The target was a ClbS/DfsB family four-helix bundle protein from Actinomycetota.

Target sequence: MARPTTKLDLQTAADTEFEKLWTAVSAVPVEERERAGACEDWSVKDLLAHLHAWHEMTLRWEKIGSAGEKPVIPAEGYSFADTPALNEAIYQRTRNDAWEDIEARLRATHAELQSVITRYSNDDLFTKQRFQWTRSTSVGAYLVSATSSHYAWASKLIRKWSKTCQGT

Starting nanobody binder, numbered sequentially along the chain: EVQLVESGGGLVKPGGSLRLSCAASGFDLDDYFNFWFRQAPGKEREFVSAIYFDGSTNYADSVKGRFTISRDNAKNSLYLQMNSLRAEDTAVYYCVTRDFFSIKNTDYWGQGTLVTVSS

Predicted starting complex, target first:
Amino acid sequence: MARPTTKLDLQTAADTEFEKLWTAVSAVPVEERERAGACEDWSVKDLLAHLHAWHEMTLRWEKIGSAGEKPVIPAEGYSFADTPALNEAIYQRTRNDAWEDIEARLRATHAELQSVITRYSNDDLFTKQRFQWTRSTSVGAYLVSATSSHYAWASKLIRKWSKTCQGT
Amino acid sequence: EVQLVESGGGLVKPGGSLRLSCAASGFDLDDYFNFWFRQAPGKEREFVSAIYFDGSTNYADSVKGRFTISRDNAKNSLYLQMNSLRAEDTAVYYCVTRDFFSIKNTDYWGQGTLVTVSS
């Protein structure tokens, strides 16, 4: 699916892909949700925690950036070149969290990100370099990456895993 | 349809230069991280260079000072200028894009272009 390039398309795709994500999750037997294998060593639960962690980072960048300050992106101690190490740190930090807490957090931050999208005009979202903190891209591109694009990626992995769990 | 198409590979003598191109269609390169990777015969794929959202770049130590990554947003194309080529630079070179939130196994890869450095 093509990345959204307008506010309306982003709002729509974020909800559509979030619902597809939960549909994919619902097809996984409950006893398989925490078993490694959905993405290398990650379980379905680990994938959801990963999505949530990137929600939290994106919300932090936007909060700091909209206040006129320069956020550390992606996170303190990490550059974009360090993303594999950052993702590993997130996995280690969250792997023992309860499913119910991860689900509740992810649903809450999804709603919070939709609220953020709503506060921007279409032009402010998708004009590249409109805000210094987004560097060469746009606020909308970061929000697409945190929502619809990320959900579509996770859903694909979860659907493949679900078939393995059921068809074997 | 999303495509990455590399070109510009070929045979070149040691000390020579080549410029690789990667044309993207179906999406904007500057909404992603962009990479060059390479794979020599019998070796694992290795990182060559990256260009990020802020225009900053990174290079493997083995190519620093000889290779330059660049991106032309108007042409939606990624480039690798390779100078002072050595025999160890012989490899298939791949154009790679990554949504920066995804893990490494979700990269989208081009088909590659062969560079041969030989006398």
């Amino acid at each position: 699916m093509a990345r959204p390039t307008t506010k309306l398309d982003l709002q729509t795709a974020a909800d559509t892909e979030f619902e597809k994500l939960w549909t994919a999750v619902s097809a996984v037997p409950v006893e398989e949700r925490e078993r490694a294998g959905a993405c290398e060593d990650w379980s379905v639960k680990d994938l959801l925690a990963h999505l949530h962690a990137w929600h939290e980072m994106t919300l932090r960048w936007e909060k700091i950036g909209s206040a006129g300050e320069k956020p550390v992106i992606p996170a303190e101690g990490y550059s974009f070149a360090d993303t594999p190490a950052l993702n590993e740190a997130i996995y280690q930090r969250t792997r023992n969290d309860a499913w119910e807490d991860i689900e509740a957090r992810l649903r809450a931050t999804h709603a919070e990100l939709q609220s953020v999208i709503t506060r921007y005009s279409n032009d402010d979202l998708f004009t590249k370099q409109r805000f210094q903190w987004t560097r060469s891209t746009s606020v909308g591109a970061y929000l697409v990456s945190a929502t619809s694009s990320h959900y579509a990626w996770a859903s694909k992995l979860i659907r493949k895993w679900s078939k393995t769990c059921q068809g074997t | 349809e999303v495509q990455l198409v590399e070109s510009g590979g070929g045979l070149v003598k040691p000390g020579g230069s080549l410029r690789l191109s990667c044309a993207a269609s179906g999406f904007d390169l500057d909404d992603y991280f962009n990479f060059w990777f390479r794979q020599a015969p019998g070796k694992e794929r290795e990182f060559v260079s990256a260009i990020y959202f802020d225009g900053s770049t990174n290079y493997a130590d083995s190519v620093k000072g000889r290779f330059t990554i660049s991106r032309d947003n108007a042409k939606n194309s990624l480039y690798l200028q390779m100078n002072s080529l050595r025999a160890e630079d012989t490899a298939v070179y791949y154009c790679v894009t990554r949504d920066f939130f995804s893990i490494k196994n979700t990269d989208y890869w081009g088909q590659g272009t062969l560079v041969t450095v030989s006398s």

All structures and binding effects here were computed rather than measured, and could be mistaken.

## Trial 1: Positions 52, 100 and 101

Y52->K/F100->G/F101->L replaced three of the binder's aromatic residues. Y52, in CDR2, had rested on target F80 and A81, while F100 and F101, in CDR3, shared a largely aromatic target patch around W54, W61 and S145. The predicted interaction suffered greatly. The variant could not be placed reliably, so its contacts were unknown, but losing so much hydrophobic surface was a plausible cause. The starting sequence remained the working design.

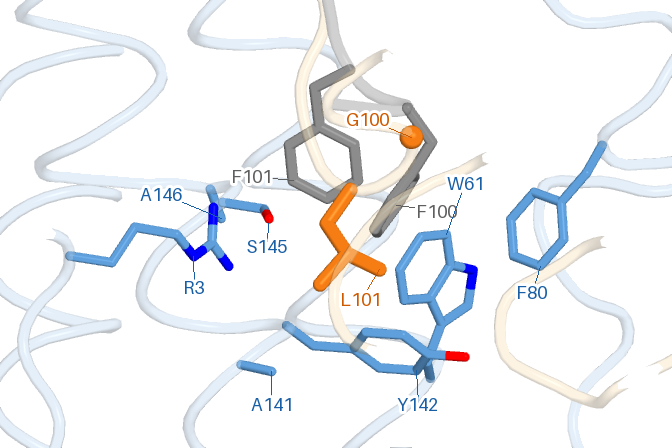
F101->L/F100->G laid onto the earlier pose near target W61, F80 and Y142, with old side chains gray, new ones orange and target residues blue. Throughout, dashed lines are the polar contacts of just the one model drawn; the discussion ignores those that don't recur across predictions.

## Trial 2: Positions 101 and 102

Before F101->T/S102->L, binder F101 lay against target W54, W61, S145, A146 and H150, and S102 touched target W153. Predicted binding was about unchanged, and the pair was not kept. T101 still met target W54 and hydrogen-bonded to H150, while L102 covered target H150 and W153. These contacts may have compensated for the missing ring.

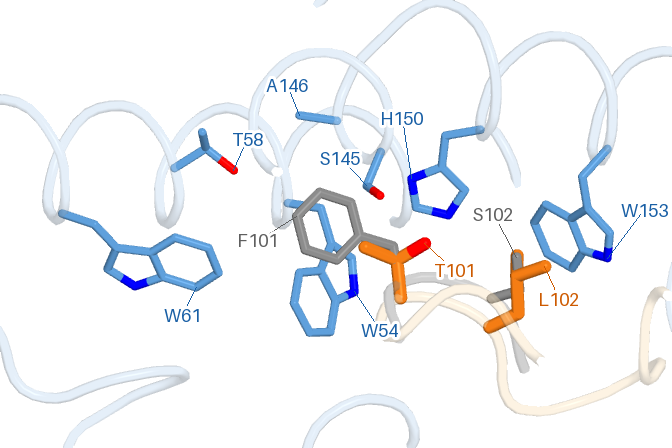
F101->T/S102->L beside target W54, H150 and W153.

## Trial 3: Position 58

N58->F enlarged a CDR2 residue that had only grazed target A81. Predicted affinity decreased relative to the working design. No dependable pose emerged, leaving the loss unexplained.

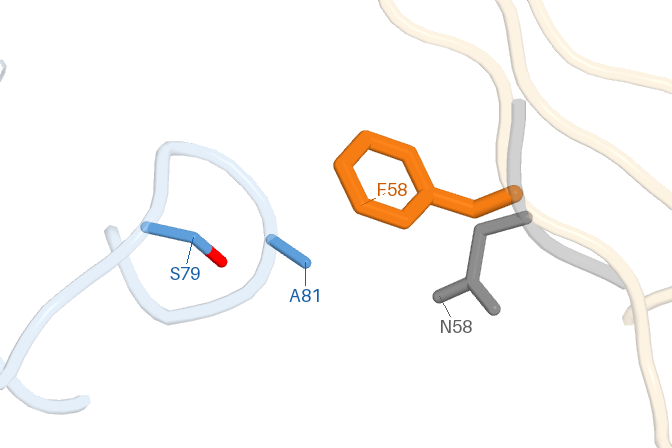
N58->F near target S79 and A81.

## Trial 4: Position 100

F100->I removed a binder ring that had touched target W54, W61, F80, Y142 and S145. Modelled engagement of the target waned. Isoleucine reached only S145 of that group, and binder I103 lost contact with target W153. In this arrangement of the loop, a branched side chain probably filled the ring's space poorly.

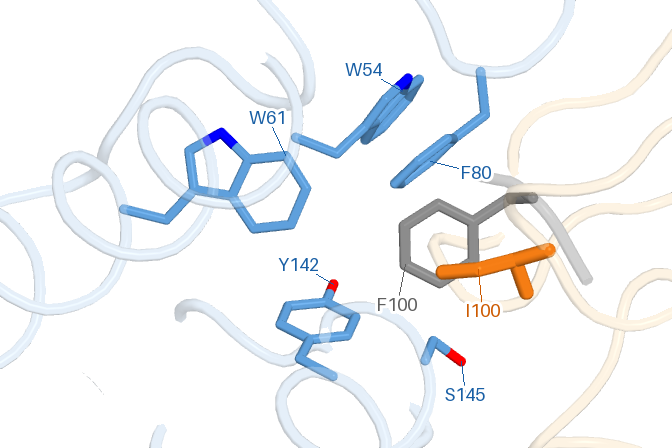
F100->I among target W54, W61, F80, Y142 and S145.

## Trial 5: Positions 104 and 106

K104->F/T106->W added aromatics to CDR3, where K104 had brushed target E40 and T106 had leaned on target W153. Binding was expected to rise, and this became the working design. F104 settled against target C39, W42 and W153, whereas W106 found no lasting partner. The added hydrophobic packing may have helped, but neither change was tested alone, and binder F100 also shifted away from target W61 and Y142.

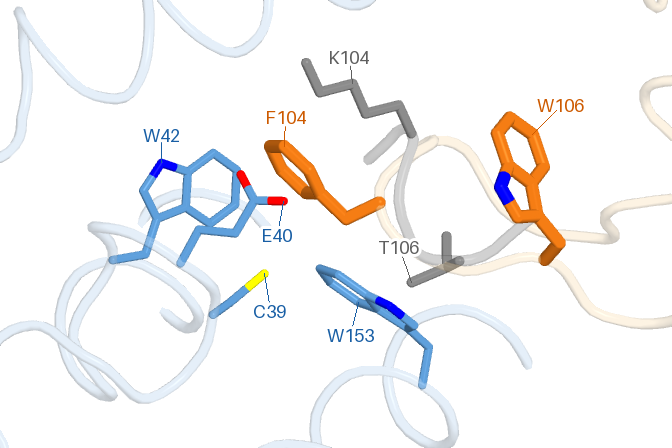
K104->F/T106->W near target C39, E40, W42 and W153.

## Trial 6: Positions 53 and 107

In F53->Y/D107->I, binder F53 had lain against target T137, Y142 and S145, with a backbone hydrogen bond to S136; binder D107 had no stable contact. The pair strongly disfavored predicted binding. Y53 hydrogen-bonded to target Y142 and touched F80 and R135, while I107 stayed off the target. The extra hydroxyl may have crowded the site, or losing the aspartate may have disturbed CDR3.

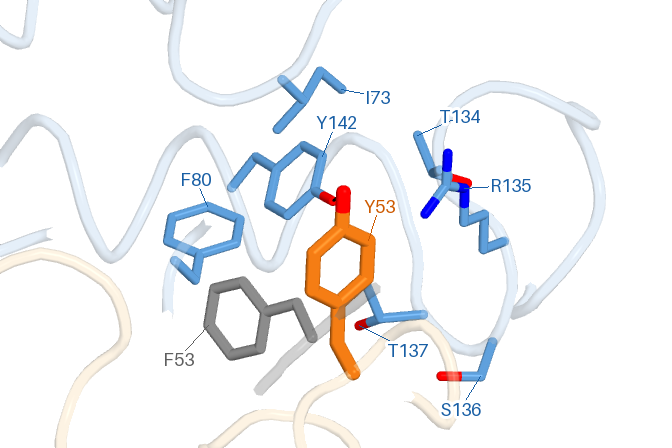
F53->Y beside target F80, R135, S136 and Y142.

## Trial 7: Positions 100 and 101

F100->Y/F101->H made two CDR3 rings more polar. In the working design, F100 touched target S149, H150 and W153, and F101 touched target W54, W61, F80, S145 and A146. The computed interaction suffered badly. Both new residues formed hydrogen bonds, Y100 to the backbone of target Y142 and H101 to target H150, among others. Burying polar groups means stripping water from them, a cost these bonds perhaps failed to repay.

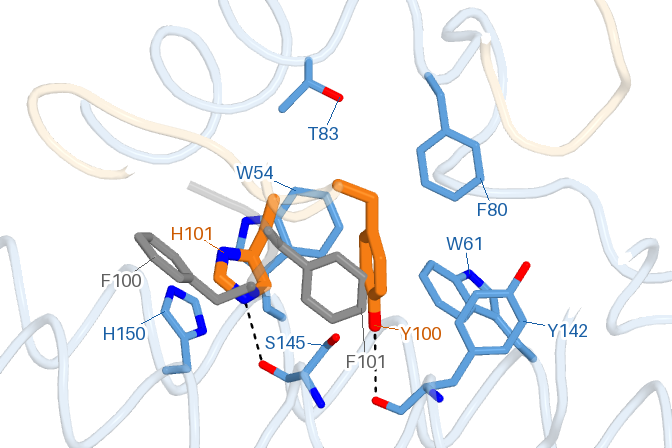
F100->Y/F101->H among target W54, W61, Y142 and H150.

## Trial 8: Position 55

G55->D put a charge on a CDR2 position with no persistent target contact. Predicted binding was reduced, and the glycine stayed. D55 formed a salt bridge with target R135, while binder D31 and D99 lost backbone hydrogen bonds to target R3. Other contacts were gained too, so the balance gave no clear explanation.

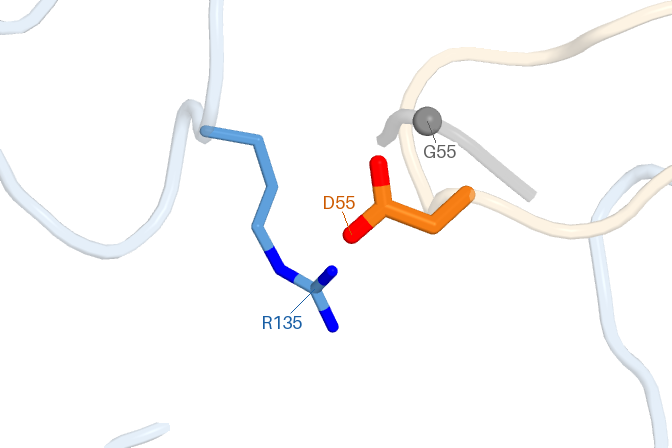
G55->D next to target R135.

## Trial 9: Position 53

F53->V shrank the binder side chain that lay on target T137, Y142 and S145. Predicted affinity increased, and the change was carried forward. V53 fitted against target F80, T137 and Y142, and binder D99 regained a salt bridge with target R3. A compact hydrophobic residue probably let the neighboring loops sit more comfortably.

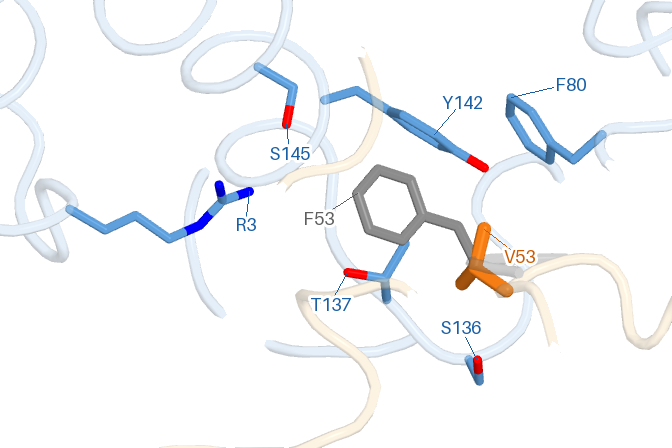
V53 replacing F53 near target F80, T137 and Y142.

## Trial 10: Positions 55, 100 and 103

G55->D/F100->P/I103->P combined the aspartate with two CDR3 prolines. G55 had no regular partner, F100 now lay on target T137, A141, Y142 and S145, and I103 met target W153. Modelled engagement intensified, and all three changes entered the working design. D55 hydrogen-bonded to target S136, P103 kept the contacts with target W153, and P100 only skimmed target R3 and S145. Because proline restricts the backbone, the gain may have come from holding CDR3 in a suitable shape.

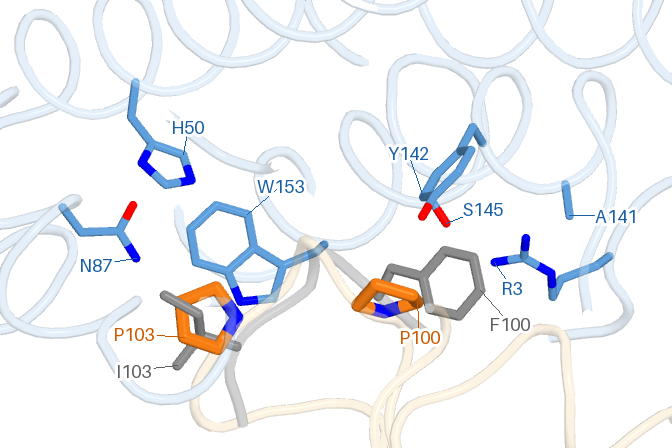
F100->P/I103->P near target R3, H50, S145 and W153.

## Trial 11: Positions 53 and 54

Before V53->L/D54->V, binder V53 touched target F80 and Y142, while binder D54 touched target F80 and made a backbone hydrogen bond to R135. Binding was expected to fall. L53 kept the same partners and V54 met target I73, F80 and R135, but binder D55 lost its hydrogen bond to target S136. Extra bulk or the lost charge may have unsettled CDR2.

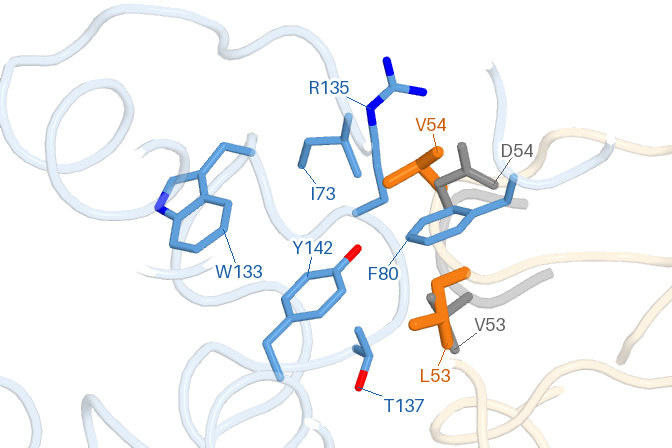
V53->L/D54->V beside target I73, F80, R135 and Y142.

## Trial 12: Positions 33 and 52

F33->R/Y52->F altered two binder rings resting on target F80, with Y52 also reaching target A81. Applied to the working design, the pair heavily disfavored computed binding. F52 preserved the tyrosine's contacts, but R33, in CDR1, made no lasting contact. The arginine was the likelier culprit, being charged and flexible beside a hydrophobic ring, though it was not tested alone.

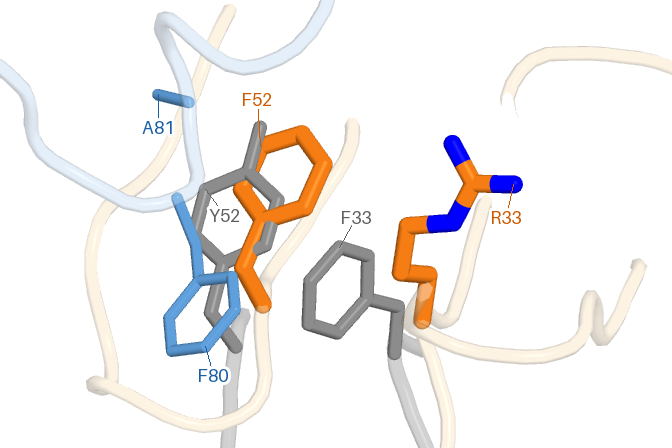
F33->R/Y52->F near target F80 and A81.

## Trial 13: Positions 55 and 103

D55->G/P103->I reversed two earlier binder changes. D55 had hydrogen-bonded to target S136, and P103 had rested on target W153. The predicted interaction was essentially unaffected, so D55 and P103 stayed. G55 made a backbone hydrogen bond to target S136, and I103 touched target W42, N87 and W153. Since this variant retained only F100->P from trial 10, that proline probably accounted for most of the earlier gain.

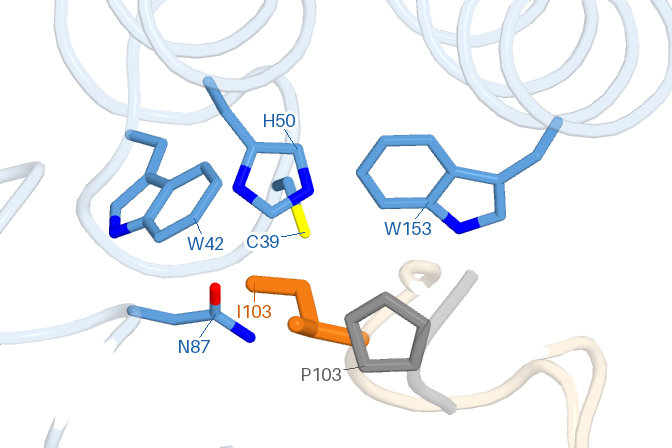
P103->I among target W42, H50, N87 and W153.

## Trial 14: Position 33

F33->H put a smaller, more polar ring where binder F33 had met target F80. Predicted binding improved, and the change was kept. H33 still lay on target F80, while binder V53 gained contact with target T137 and binder D55 bonded to the backbone of target S136. Histidine may have preserved the ring contact that arginine lost while allowing a closer fit nearby.

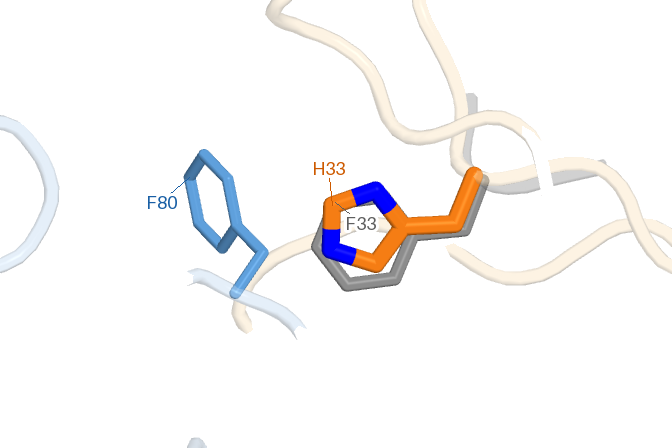
F33->H against target F80.

## Trial 15: Positions 58, 99 and 102

In N58->Y/D99->E/S102->A, binder N58 had touched target A81 and binder S102 had touched target W153. Binder D99 had formed a salt bridge with target R3 and hydrogen bonds with S145 and S149. Predicted affinity roughly matched the working design, which was retained. Y58 and A102 kept the old partners, and E99 held target R3 and S149 but not S145. Preserving the negative charge probably made the longer side chain acceptable.

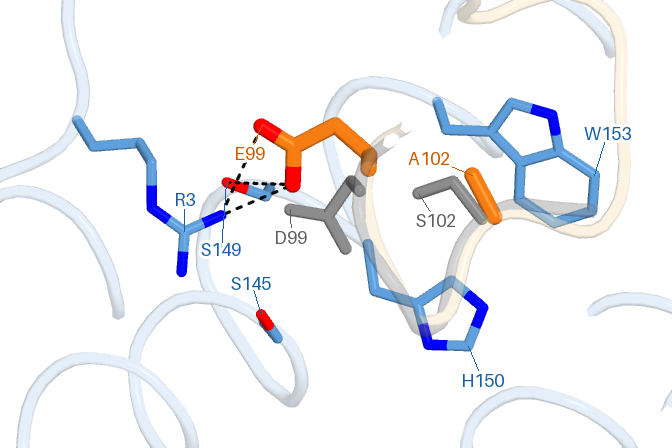
D99->E/S102->A near target R3, S145, S149 and W153.

## Trial 16: Positions 99 and 102

D99->E/S102->A repeated just the CDR3 changes, at residues that had contacted target R3, S145, S149 and W153. Modelled engagement persisted about unchanged, and the pair was set aside. E99 again paired with target R3, and A102 rested on target W153. The tyrosine in trial 15 had apparently masked neither a gain nor a loss.

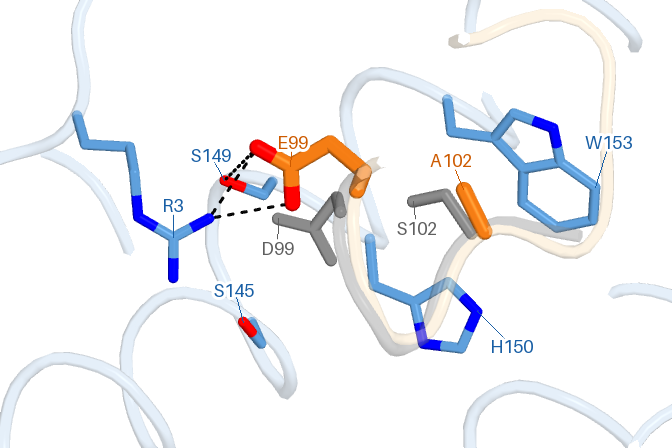
D99->E/S102->A with target R3, S149, H150 and W153.

## Trial 17: Positions 58 and 102

N58->Y/S102->A changed the binder residues touching target A81 and W153, respectively. Binding was expected to hold, and the working design stood. Both contacts survived, suggesting that the serine hydroxyl was dispensable. A ring at binder position 58 was tolerated here, unlike in trial 3, though both the ring and the surrounding design differed.

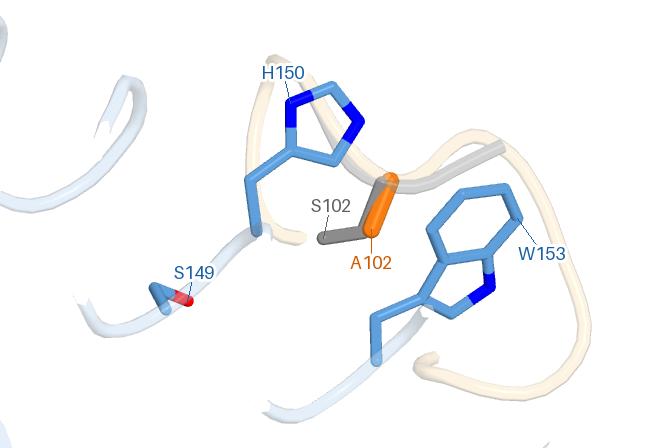
S102->A beside target S149, H150 and W153.

## Trial 18: Positions 104 and 106

F104->G/W106->S stripped two aromatics from CDR3. F104 had covered target C39, E40 and W42, and W106 had come to rest on target W153 and K156. The pair was about neutral for predicted binding and was not adopted. Neither new residue kept a stable contact, so the contacts did not explain the result. Perhaps trial 5 had gained by removing the original residues, or later changes had made the rings redundant.

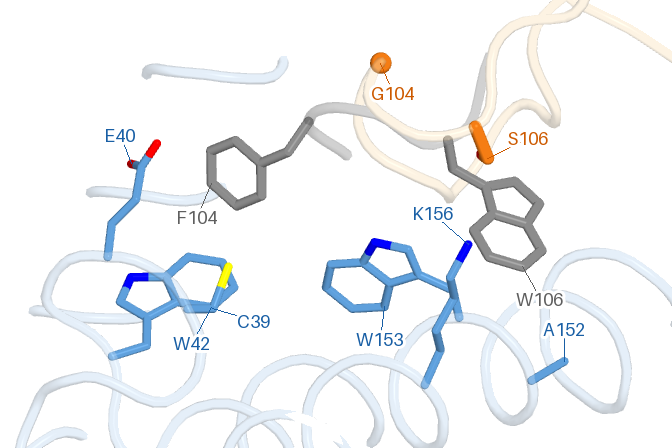
F104->G/W106->S near target C39, E40, W42, W153 and K156.

## What the predictions favor

The best design came from trial 14 and carried F33->H/F53->V/G55->D/F100->P/I103->P/K104->F/T106->W. It was predicted to bind far better than the start, with a confidently modelled interface.

Its sequence: EVQLVESGGGLVKPGGSLRLSCAASGFDLDDYHNFWFRQAPGKEREFVSAIYVDDSTNYADSVKGRFTISRDNAKNSLYLQMNSLRAEDTAVYYCVTRDPFSPFNWDYWGQGTLVTVSS

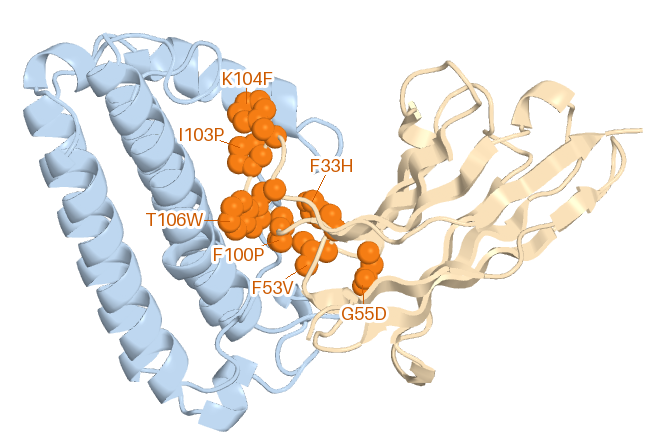
The whole final complex, with the target pale blue, the binder pale orange and side chains that differ from the start as orange spheres.

The predictions favored a hydrophobic center with acidic edges. Binder F101 occupied the target patch of W54, W61, Y142 and H150, although threonine was tolerated there alongside leucine at 102. Around target F80, the preferred binder residues were histidine at 33, an aromatic at 52 and a compact valine at 53. Proline at binder position 100 appeared valuable despite its sparse contacts. Either acidic residue at 99 paired with target R3, and binder D28, D30 and D31 paired with target K128, though these three were never varied. Binder positions 102, 103, 104 and 106, near target W153 and W42, accepted quite different side chains in the later designs.

The changes to avoid in the binder were isoleucine at 100 and phenylalanine at 58, at least in the starting design, and combinations that put arginine at 33, enlarged 53, or removed both rings at 100 and 101 or made both more polar. An added hydrogen bond or salt bridge was not, by itself, a sign of better predicted binding.